Side-chain variants of a minibinder against a bacterial plasmid stabilization system protein

The site on this bacterial plasmid stabilization system protein posed a mixed chemical problem. Its largely helical surface placed leucines and a phenylalanine among lysines and arginines, so a binder had to accommodate both nonpolar side chains and long, positively charged ones. All structures and outcomes below were computed rather than measured, and real binding may differ.

Target sequence: MSNNLEYRILLTKQAKQLLKAIKDRREQSLIFKRLEKLKSEPEKQGKALTNELKGYRSIRAVGQRYRIVYQINDQNITVIIVAIGRRKQGDKNDVYEVMRSLLSEISQEEE

Starting binder sequence: SDREIFLDAFLDAFIMFYLLSSKRPRELRFSDFLALFNRTYAPGLPPSVKRRFGEAATRRFFEEFKRLLVEEEEAEQ

Predicted structure:
């Protein structure tokens, strides 16, 4: 009742591509549902990231199998999904490595 | 494959439809999705894909995703 603020969900091109690449339809649907939950109180979910990823947050989805990285823009009441990655691929940094690459690309384009 | 091309467009439409909606999974209606899909996503499909994957195929994928989302919502309640 008291929390009626609903955030809009936007996905970057890369995050959308990563989501669509998930072949298991049940896992894909569970990620859709997890993203929908970020519409409410996204700042109370997941963990804030640090260092070069400061300003982003991360949640887990489909148990521990996926990580979703997002940023909250309170001015526009928007949650921006920037990366979705699967930990099971044997390297825990696959989603965070995607994030680092994205941040590097944005810095080069702006400067 | 034609199925992969269709599914790619379908998923773009479904992401837009579901994540931008304020509706619960049970409230998602195929007629609304089909209107969005036919207006915005289907025109970009190759003719061969459109011939093979018409409204019936679109309904089948929609209902599968809706069913899974409803199941997850019910498990949460």
């Amino acid at each position: 009742m008291s929390n009626n603020l609903e955030y809009r969900i936007l996905l970057t091109k890369q995050a959308k591509q990563l989501l669509k690449a998930i072949k298991d339809r049940r896992e894909q649907s569970l990620i859709f549902k997890r993203l929908e939950k970020l519409k409410s109180e996204p700042e109370k979910q997941g963990k804030a990231l640090t260092n070069e990823l400061k300003g982003y947050r991360s949640i887990r989805a489909v148990g521990q199998r996926y990580r979703i990285v997002y940023q909250i823009n309170d001015q526009n009441i928007t949650v921006i999904i920037v990366a979705i990655g699967r930990r099971k691929q044997g390297d825990k940094n696959d989603v965070y490595e995607v994030m680092r690459s994205l941040l590097s690309e944005i810095s080069q384009e702006e400067e | 494959s034609d199925r992969e091309i269709f599914l790619d467009a379908f998923l773009d439409a479904f992401i837009m439809f579901y994540l931008l909606s304020s509706k619960r999974p049970r409230e998602l209606r195929f007629s609304d999705f089909l209107a969005l899909f036919n207006r915005t996503y289907a025109p970009g499909l190759p003719p061969s894909v459109k011939r093979r994957f018409g409204e019936a195929a679109t309904r089948r994928f929609f209902e599968e995703f809706k069913r899974l989302l409803v199941e997850e919502e019910e498990a949460e309640q």

The 77-residue binder met the target mainly through helices 1 and 4. Each candidate was made from, and compared with, the best design up to that point, called the current lead. Mutated positions always refer to the binder.

The first candidate combined D to S at position 12 with E to A at position 64, and computed binding went down sharply. Binder D12, in helix 1, had formed a salt bridge with target K20, as had binder E64, in helix 4, with target R25. The variant could not be placed reliably. Losing these charge pairs was a likely cause, although their contributions were not separated.

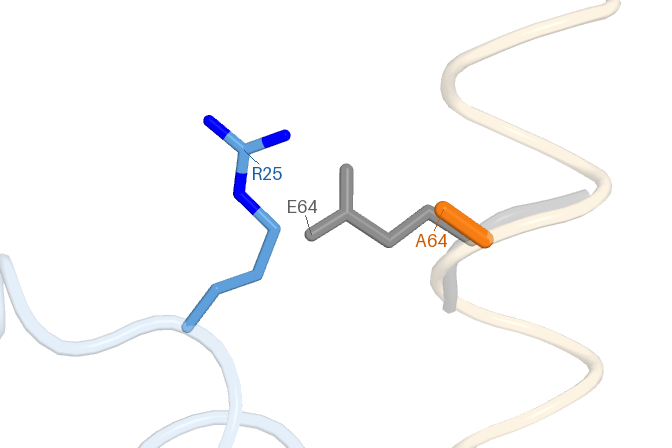
E to A at position 64, overlaid on the earlier pose near target R25, with the old side chain gray, the new one orange and target residues blue. Only one of the repeated predictions is pictured each time, with dashes for its possible hydrogen bonds; the text follows the consensus of the predictions, so the two can differ.

F to Y at position 14 was predicted to be deleterious. The phenylalanine, in helix 1, had rested against target F32, whereas the tyrosine variant had no dependable binding geometry. Tyrosine adds only a hydroxyl, which suggested that a polar group or extra length was unwelcome at this aromatic contact.

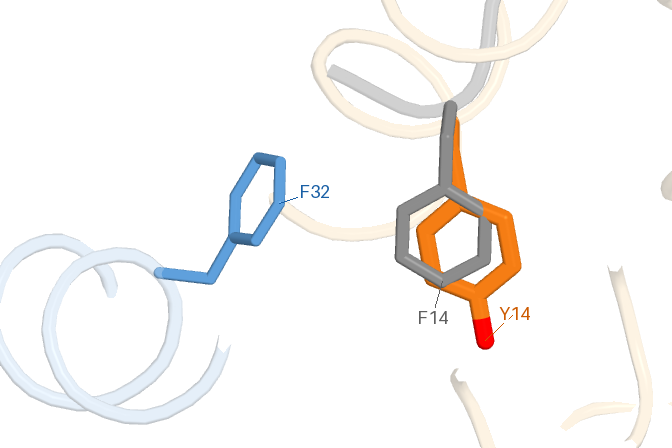
F to Y at position 14, beside target F32.

With D to T at position 8 and L to F at position 20, computed binding fell steeply. Both lay in helix 1, where D8 had paired with target K20 and L20 had only grazed target R8 and K39. The new complex was too uncertain to show whether the missing charge, the bulkier ring or both were responsible.

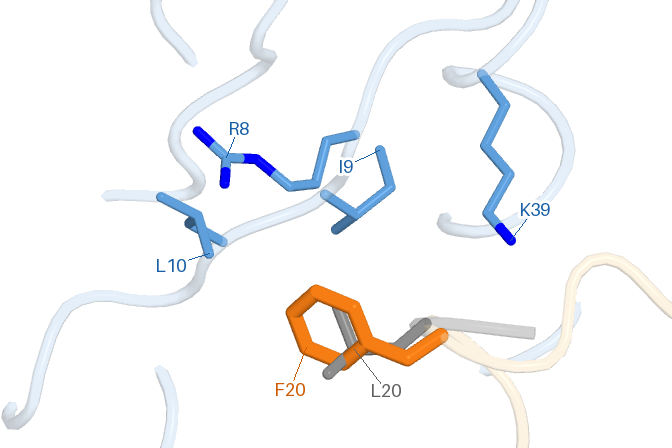
L to F at position 20, overlaid on the earlier pose near target R8, I9, L10 and K39.

L to W at position 19 was predicted to be strongly deleterious. This helix 1 leucine had nestled against target I9 and L35 and made a backbone hydrogen bond to target K39. No trustworthy arrangement emerged with tryptophan, perhaps because its indole ring was too large for the space.

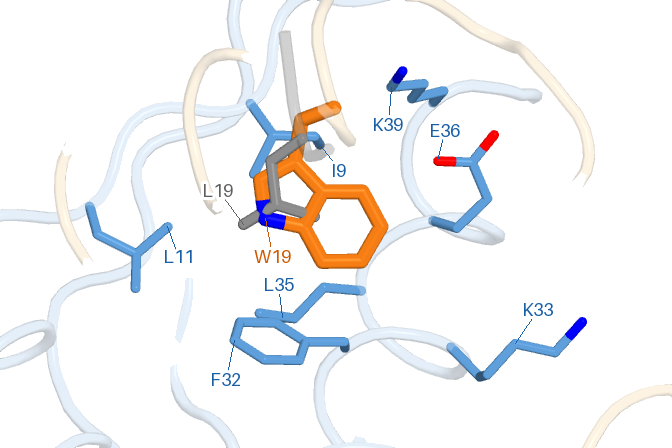
L to W at position 19, among target I9, F32, L35, E36 and K39.

E to H at position 71 left computed binding essentially unchanged and was not carried forward. The glutamate, in helix 4, had formed a salt bridge with target R26, while histidine made no persistent contact. That charge pair therefore appeared to contribute little.

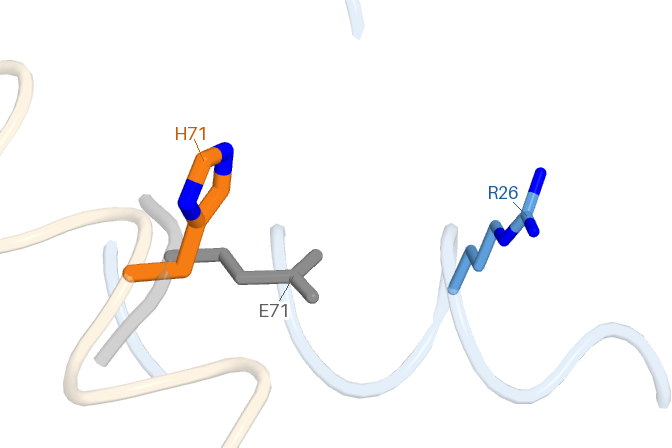
E to H at position 71, beside target R26.

Another candidate paired D to E at position 8 with D to F at position 12, and computed binding dropped markedly. Both aspartates had formed salt bridges with target K20, and the variant lacked a well-defined pose. Glutamate preserved the charge and phenylalanine did not, making position 12 the likelier culprit, but the pair could not establish this.

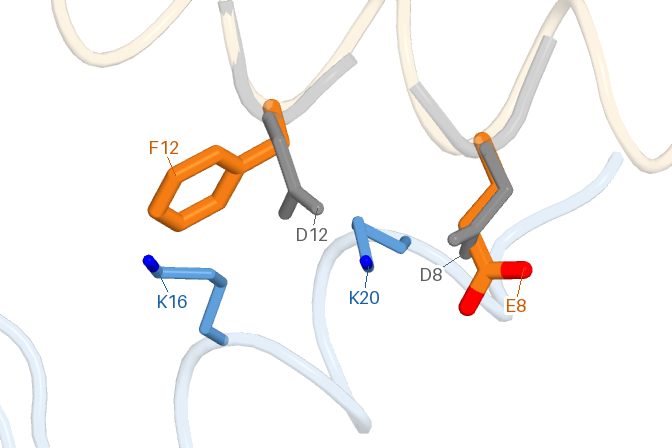
D to E at position 8 and D to F at position 12, overlaid on the earlier pose near target K16 and K20.

Together, E to A at position 73 and E to D at position 76 were predicted to be deleterious. These glutamates near the end of helix 4 had paired with target K33 and K37, respectively. Removing one carboxylate and shortening the reach of the other may have loosened that end, although the new contacts could not be assigned with confidence.

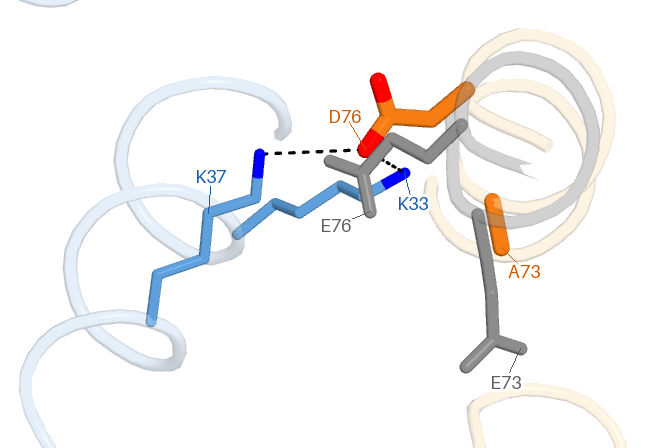
E to A at position 73 and E to D at position 76, with target K33 and K37.

D to Q at position 12, on its own, sent computed binding far down. Aspartate had both lain against target K20 and paired with its charge, and with glutamine the binder's placement became uncertain. Glutamine can form hydrogen bonds but is neutral, so the result pointed to a need for the carboxylate, consistent with the earlier serine and phenylalanine candidates.

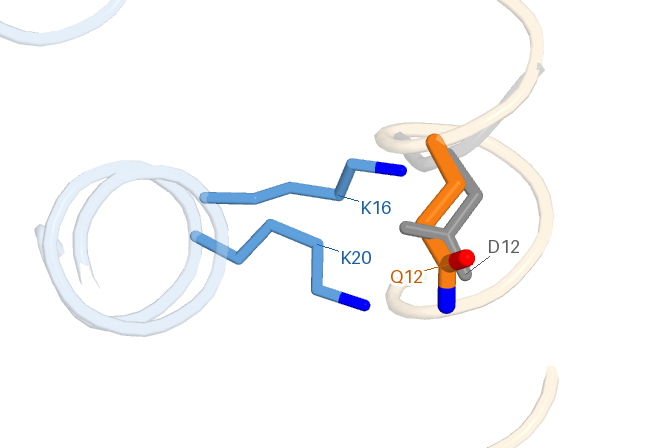
D to Q at position 12, overlaid on the earlier pose near target K16 and K20.

F to R at position 65 was predicted to be beneficial, and this candidate became the current lead. The phenylalanine, in helix 4, had touched target R25, Q28 and F32. Arginine retained only the packing against target R25 and brought a like charge close to it. These contacts did not explain the improvement.

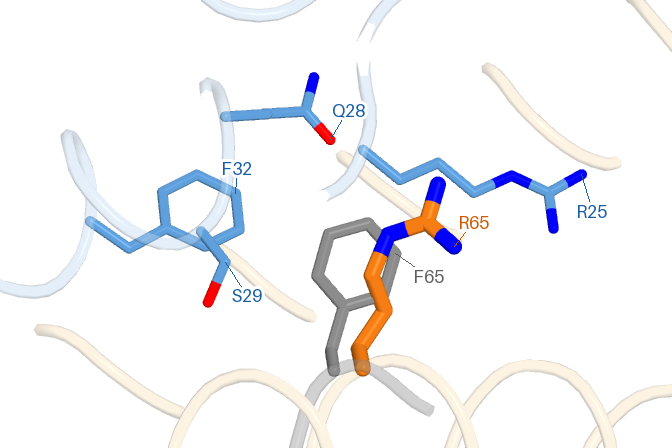
F to R at position 65, with target R25, Q28, S29 and F32.

After I to W at position 15, computed binding went down greatly. The isoleucine had sat in the middle of the helix 1 contact face, against target K16, L19, K20 and F32. The tryptophan variant had no reliable pose, plausibly because such an enclosed position left no room for a much larger side chain.

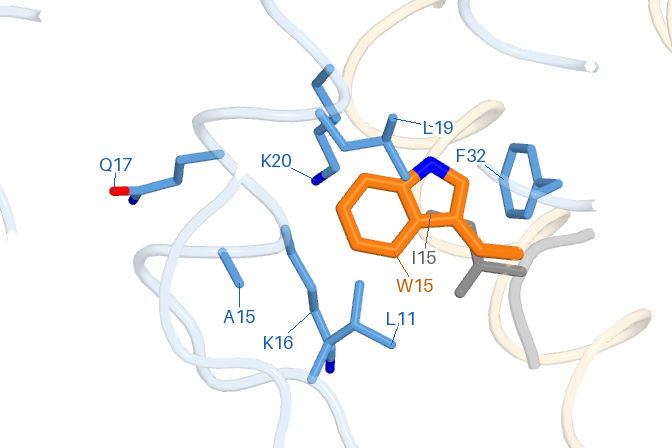
I to W at position 15, among target K16, L19, K20 and F32.

F to E at position 61 raised computed binding substantially, and the mutation joined R65 in the current lead. This helix 4 phenylalanine had touched target R25 in the starting design but had no stable contact once binder R65 was present. Glutamate formed a salt bridge with target R25 and may also have offset the nearby positive charge of binder R65. Elsewhere, binder L11 gained packing against target F32, and binder E73 against target K33.

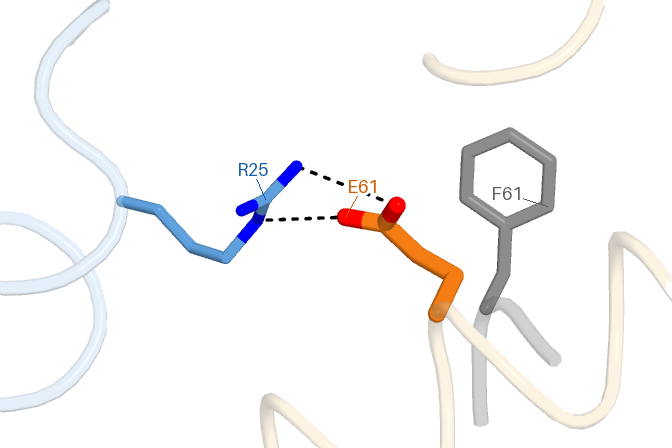
F to E at position 61, beside target R25.

The combination of S to L at position 22 and L to Q at position 68 was predicted to be highly deleterious. Loop residue 22 exchanged a hydrogen bond to target E6 for packing against target E6 and R8. In helix 4, L68 had spanned target R25, R26 and S29, whereas glutamine touched only S29, to which it hydrogen-bonded. Binder E64 and L69 also lost packing, suggesting that this helix sat less snugly.

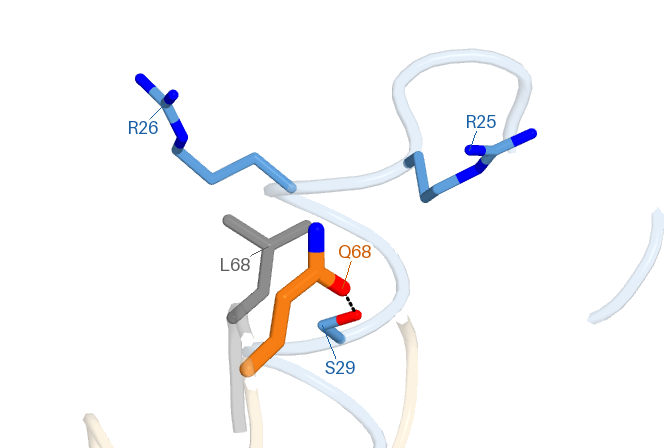
L to Q at position 68, with target R25, R26 and S29.

L to E at position 20 with S to R at position 21 brought a large fall in computed binding. In the current lead, binder L20 had leaned on target I9, and the adjacent loop residue S21 had made a backbone hydrogen bond to target K39. Charge beside a nonpolar residue, or arginine near a lysine, could have been costly, but the variant's pose was too doubtful to tell.

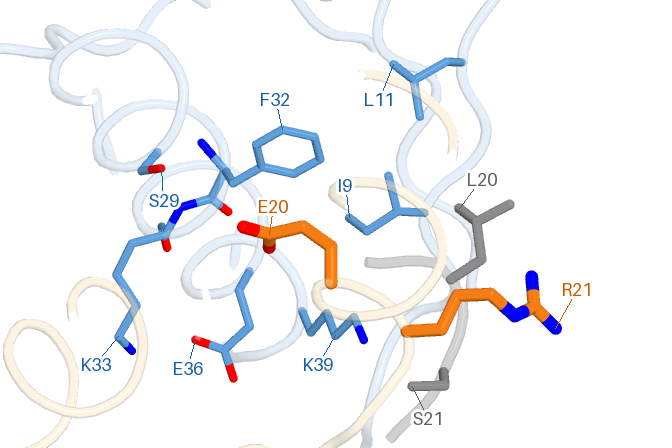
L to E at position 20 and S to R at position 21, overlaid on the earlier pose near target I9, E36 and K39.

Made alone, L to Q at position 68 was predicted to be strongly deleterious. Glutamine stayed against target R26 and S29 and hydrogen-bonded to the latter, but lost leucine's contact with target R25. A salt bridge gained between binder E73 and target K33 did not compensate. Nonpolar packing along the arginine side chains seemed to matter here. This mutation could account for the earlier paired result, leaving the effect of leucine at position 22 unknown.

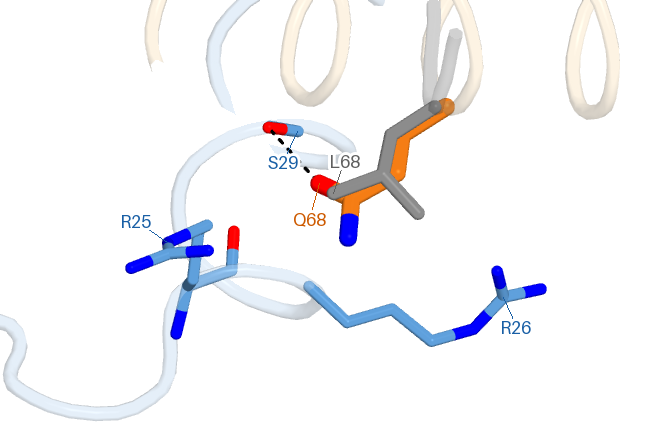
L to Q at position 68, beside target R25, R26 and S29.

With D to S at position 8 and R to L at position 65, computed binding went up, and both mutations entered the current lead. Serine replaced the salt bridge to target K20 with a hydrogen bond. Leucine gave up arginine's hydrogen bond to target Q28 but lay against target R25 and S29 without a repelling charge. Binder R3 also no longer sat near target R25, and binder E72 gained contact with target S29, although binder R67 now approached target R26. Reduced repulsion around target R25 was a plausible explanation, but neither mutation could be credited separately.

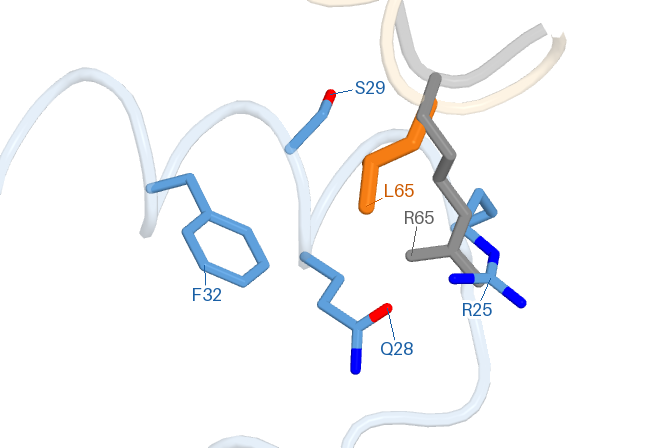
R to L at position 65, with target R25, Q28, S29 and F32.

A candidate carrying L to E at position 19 and L to Y at position 65 showed a steep decline in computed binding. In the current lead, binder L19 had contacted target F32, L35 and E36, with a backbone hydrogen bond to target K39. Glutamate touched only target I9. Tyrosine kept the contact with target R25 and traded target S29 for packing and a hydrogen bond with Q28. The contacts changed more at position 19, though either mutation might have contributed.

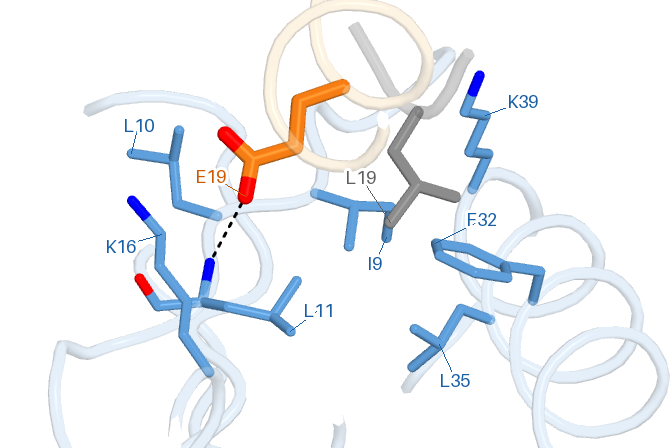
L to E at position 19, with target I9, F32, L35 and K39.

E to A at position 72 was predicted to be neutral, and the current lead was kept. The helix 4 glutamate had touched target S29 and L30 and hydrogen-bonded to the serine, while alanine rested against target K33. Binder I15 and E76 gained packing, so the original contacts were either dispensable or compensated.

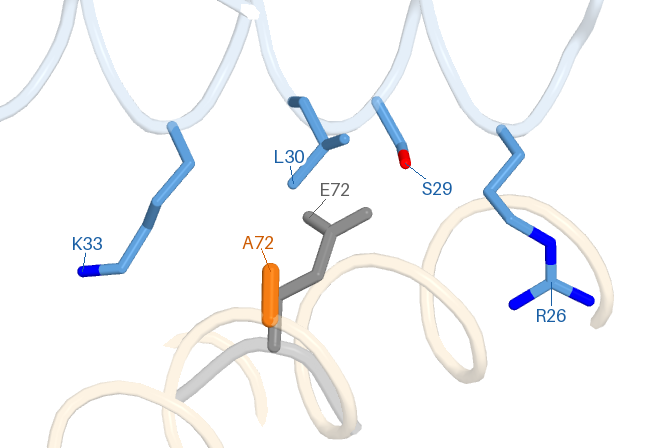
E to A at position 72, with target R26, S29, L30 and K33.

D to P at position 12 lowered computed binding drastically, and no credible complex was obtained. Like the other replacements here, proline removed the carboxylate that had paired with target K20. Lacking a backbone amide hydrogen, it may also have distorted helix 1.

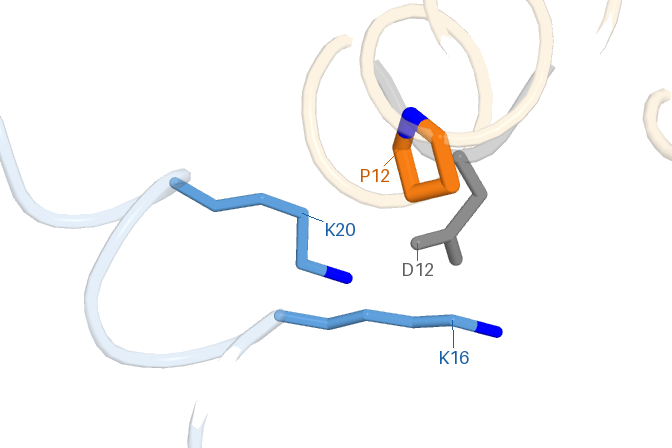
D to P at position 12, overlaid on the earlier pose near target K16 and K20.

As a single mutation, L to E at position 19 was predicted to be highly deleterious. Glutamate abandoned leucine's contacts with target F32, L35, E36 and K39, instead touching target L10 and hydrogen-bonding to the backbone of target L11. Binder S21 and S22 lost their hydrogen bonds to the target as well. A carboxylate probably suited neither the nonpolar patch nor the nearby target E36. Taken with the tryptophan result, this suggested that both size and polarity mattered.

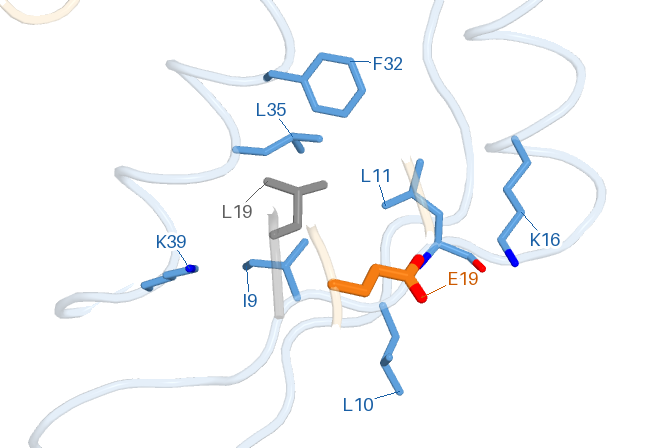
L to E at position 19, with target L10, L11, F32, L35 and K39.

The best design overall differed from the start by D to S at position 8, F to E at position 61 and F to L at position 65, the latter by way of arginine. Its computed binding was far above that of the starting design, and its interface was predicted with confidence.

Final binder sequence: SDREIFLSAFLDAFIMFYLLSSKRPRELRFSDFLALFNRTYAPGLPPSVKRRFGEAATRREFEELKRLLVEEEEAEQ

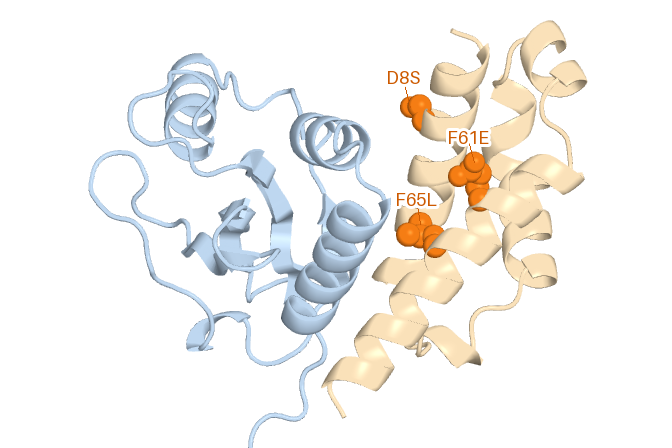
The whole final complex, with the target pale blue, the binder pale orange and side chains that differ from the start shown as orange spheres.

The predictions favored a binder whose helix 1 covered target F32 with L11, F14, I15, Y18 and L19. Medium-sized aliphatic side chains were preferred at positions 15 and 19, and phenylalanine over tyrosine at position 14, while positions 11 and 18 were not varied. On helix 4, they favored leucine at position 68 across target R25, R26 and S29. Leucine at position 65 was also favored, though only assessed alongside serine at position 8.

The best-supported charges were aspartate at position 12, facing target K20, and glutamate at position 61, facing target R25. The glutamates at positions 71 and 72 each tolerated a replacement, whereas altering those at 73 and 76 together lowered computed binding. The predictions argued most strongly against removing the charge at position 12, placing tryptophan at position 15 or 19, and exchanging the leucine at position 19 or 68 for a polar side chain, even one that gained a hydrogen bond.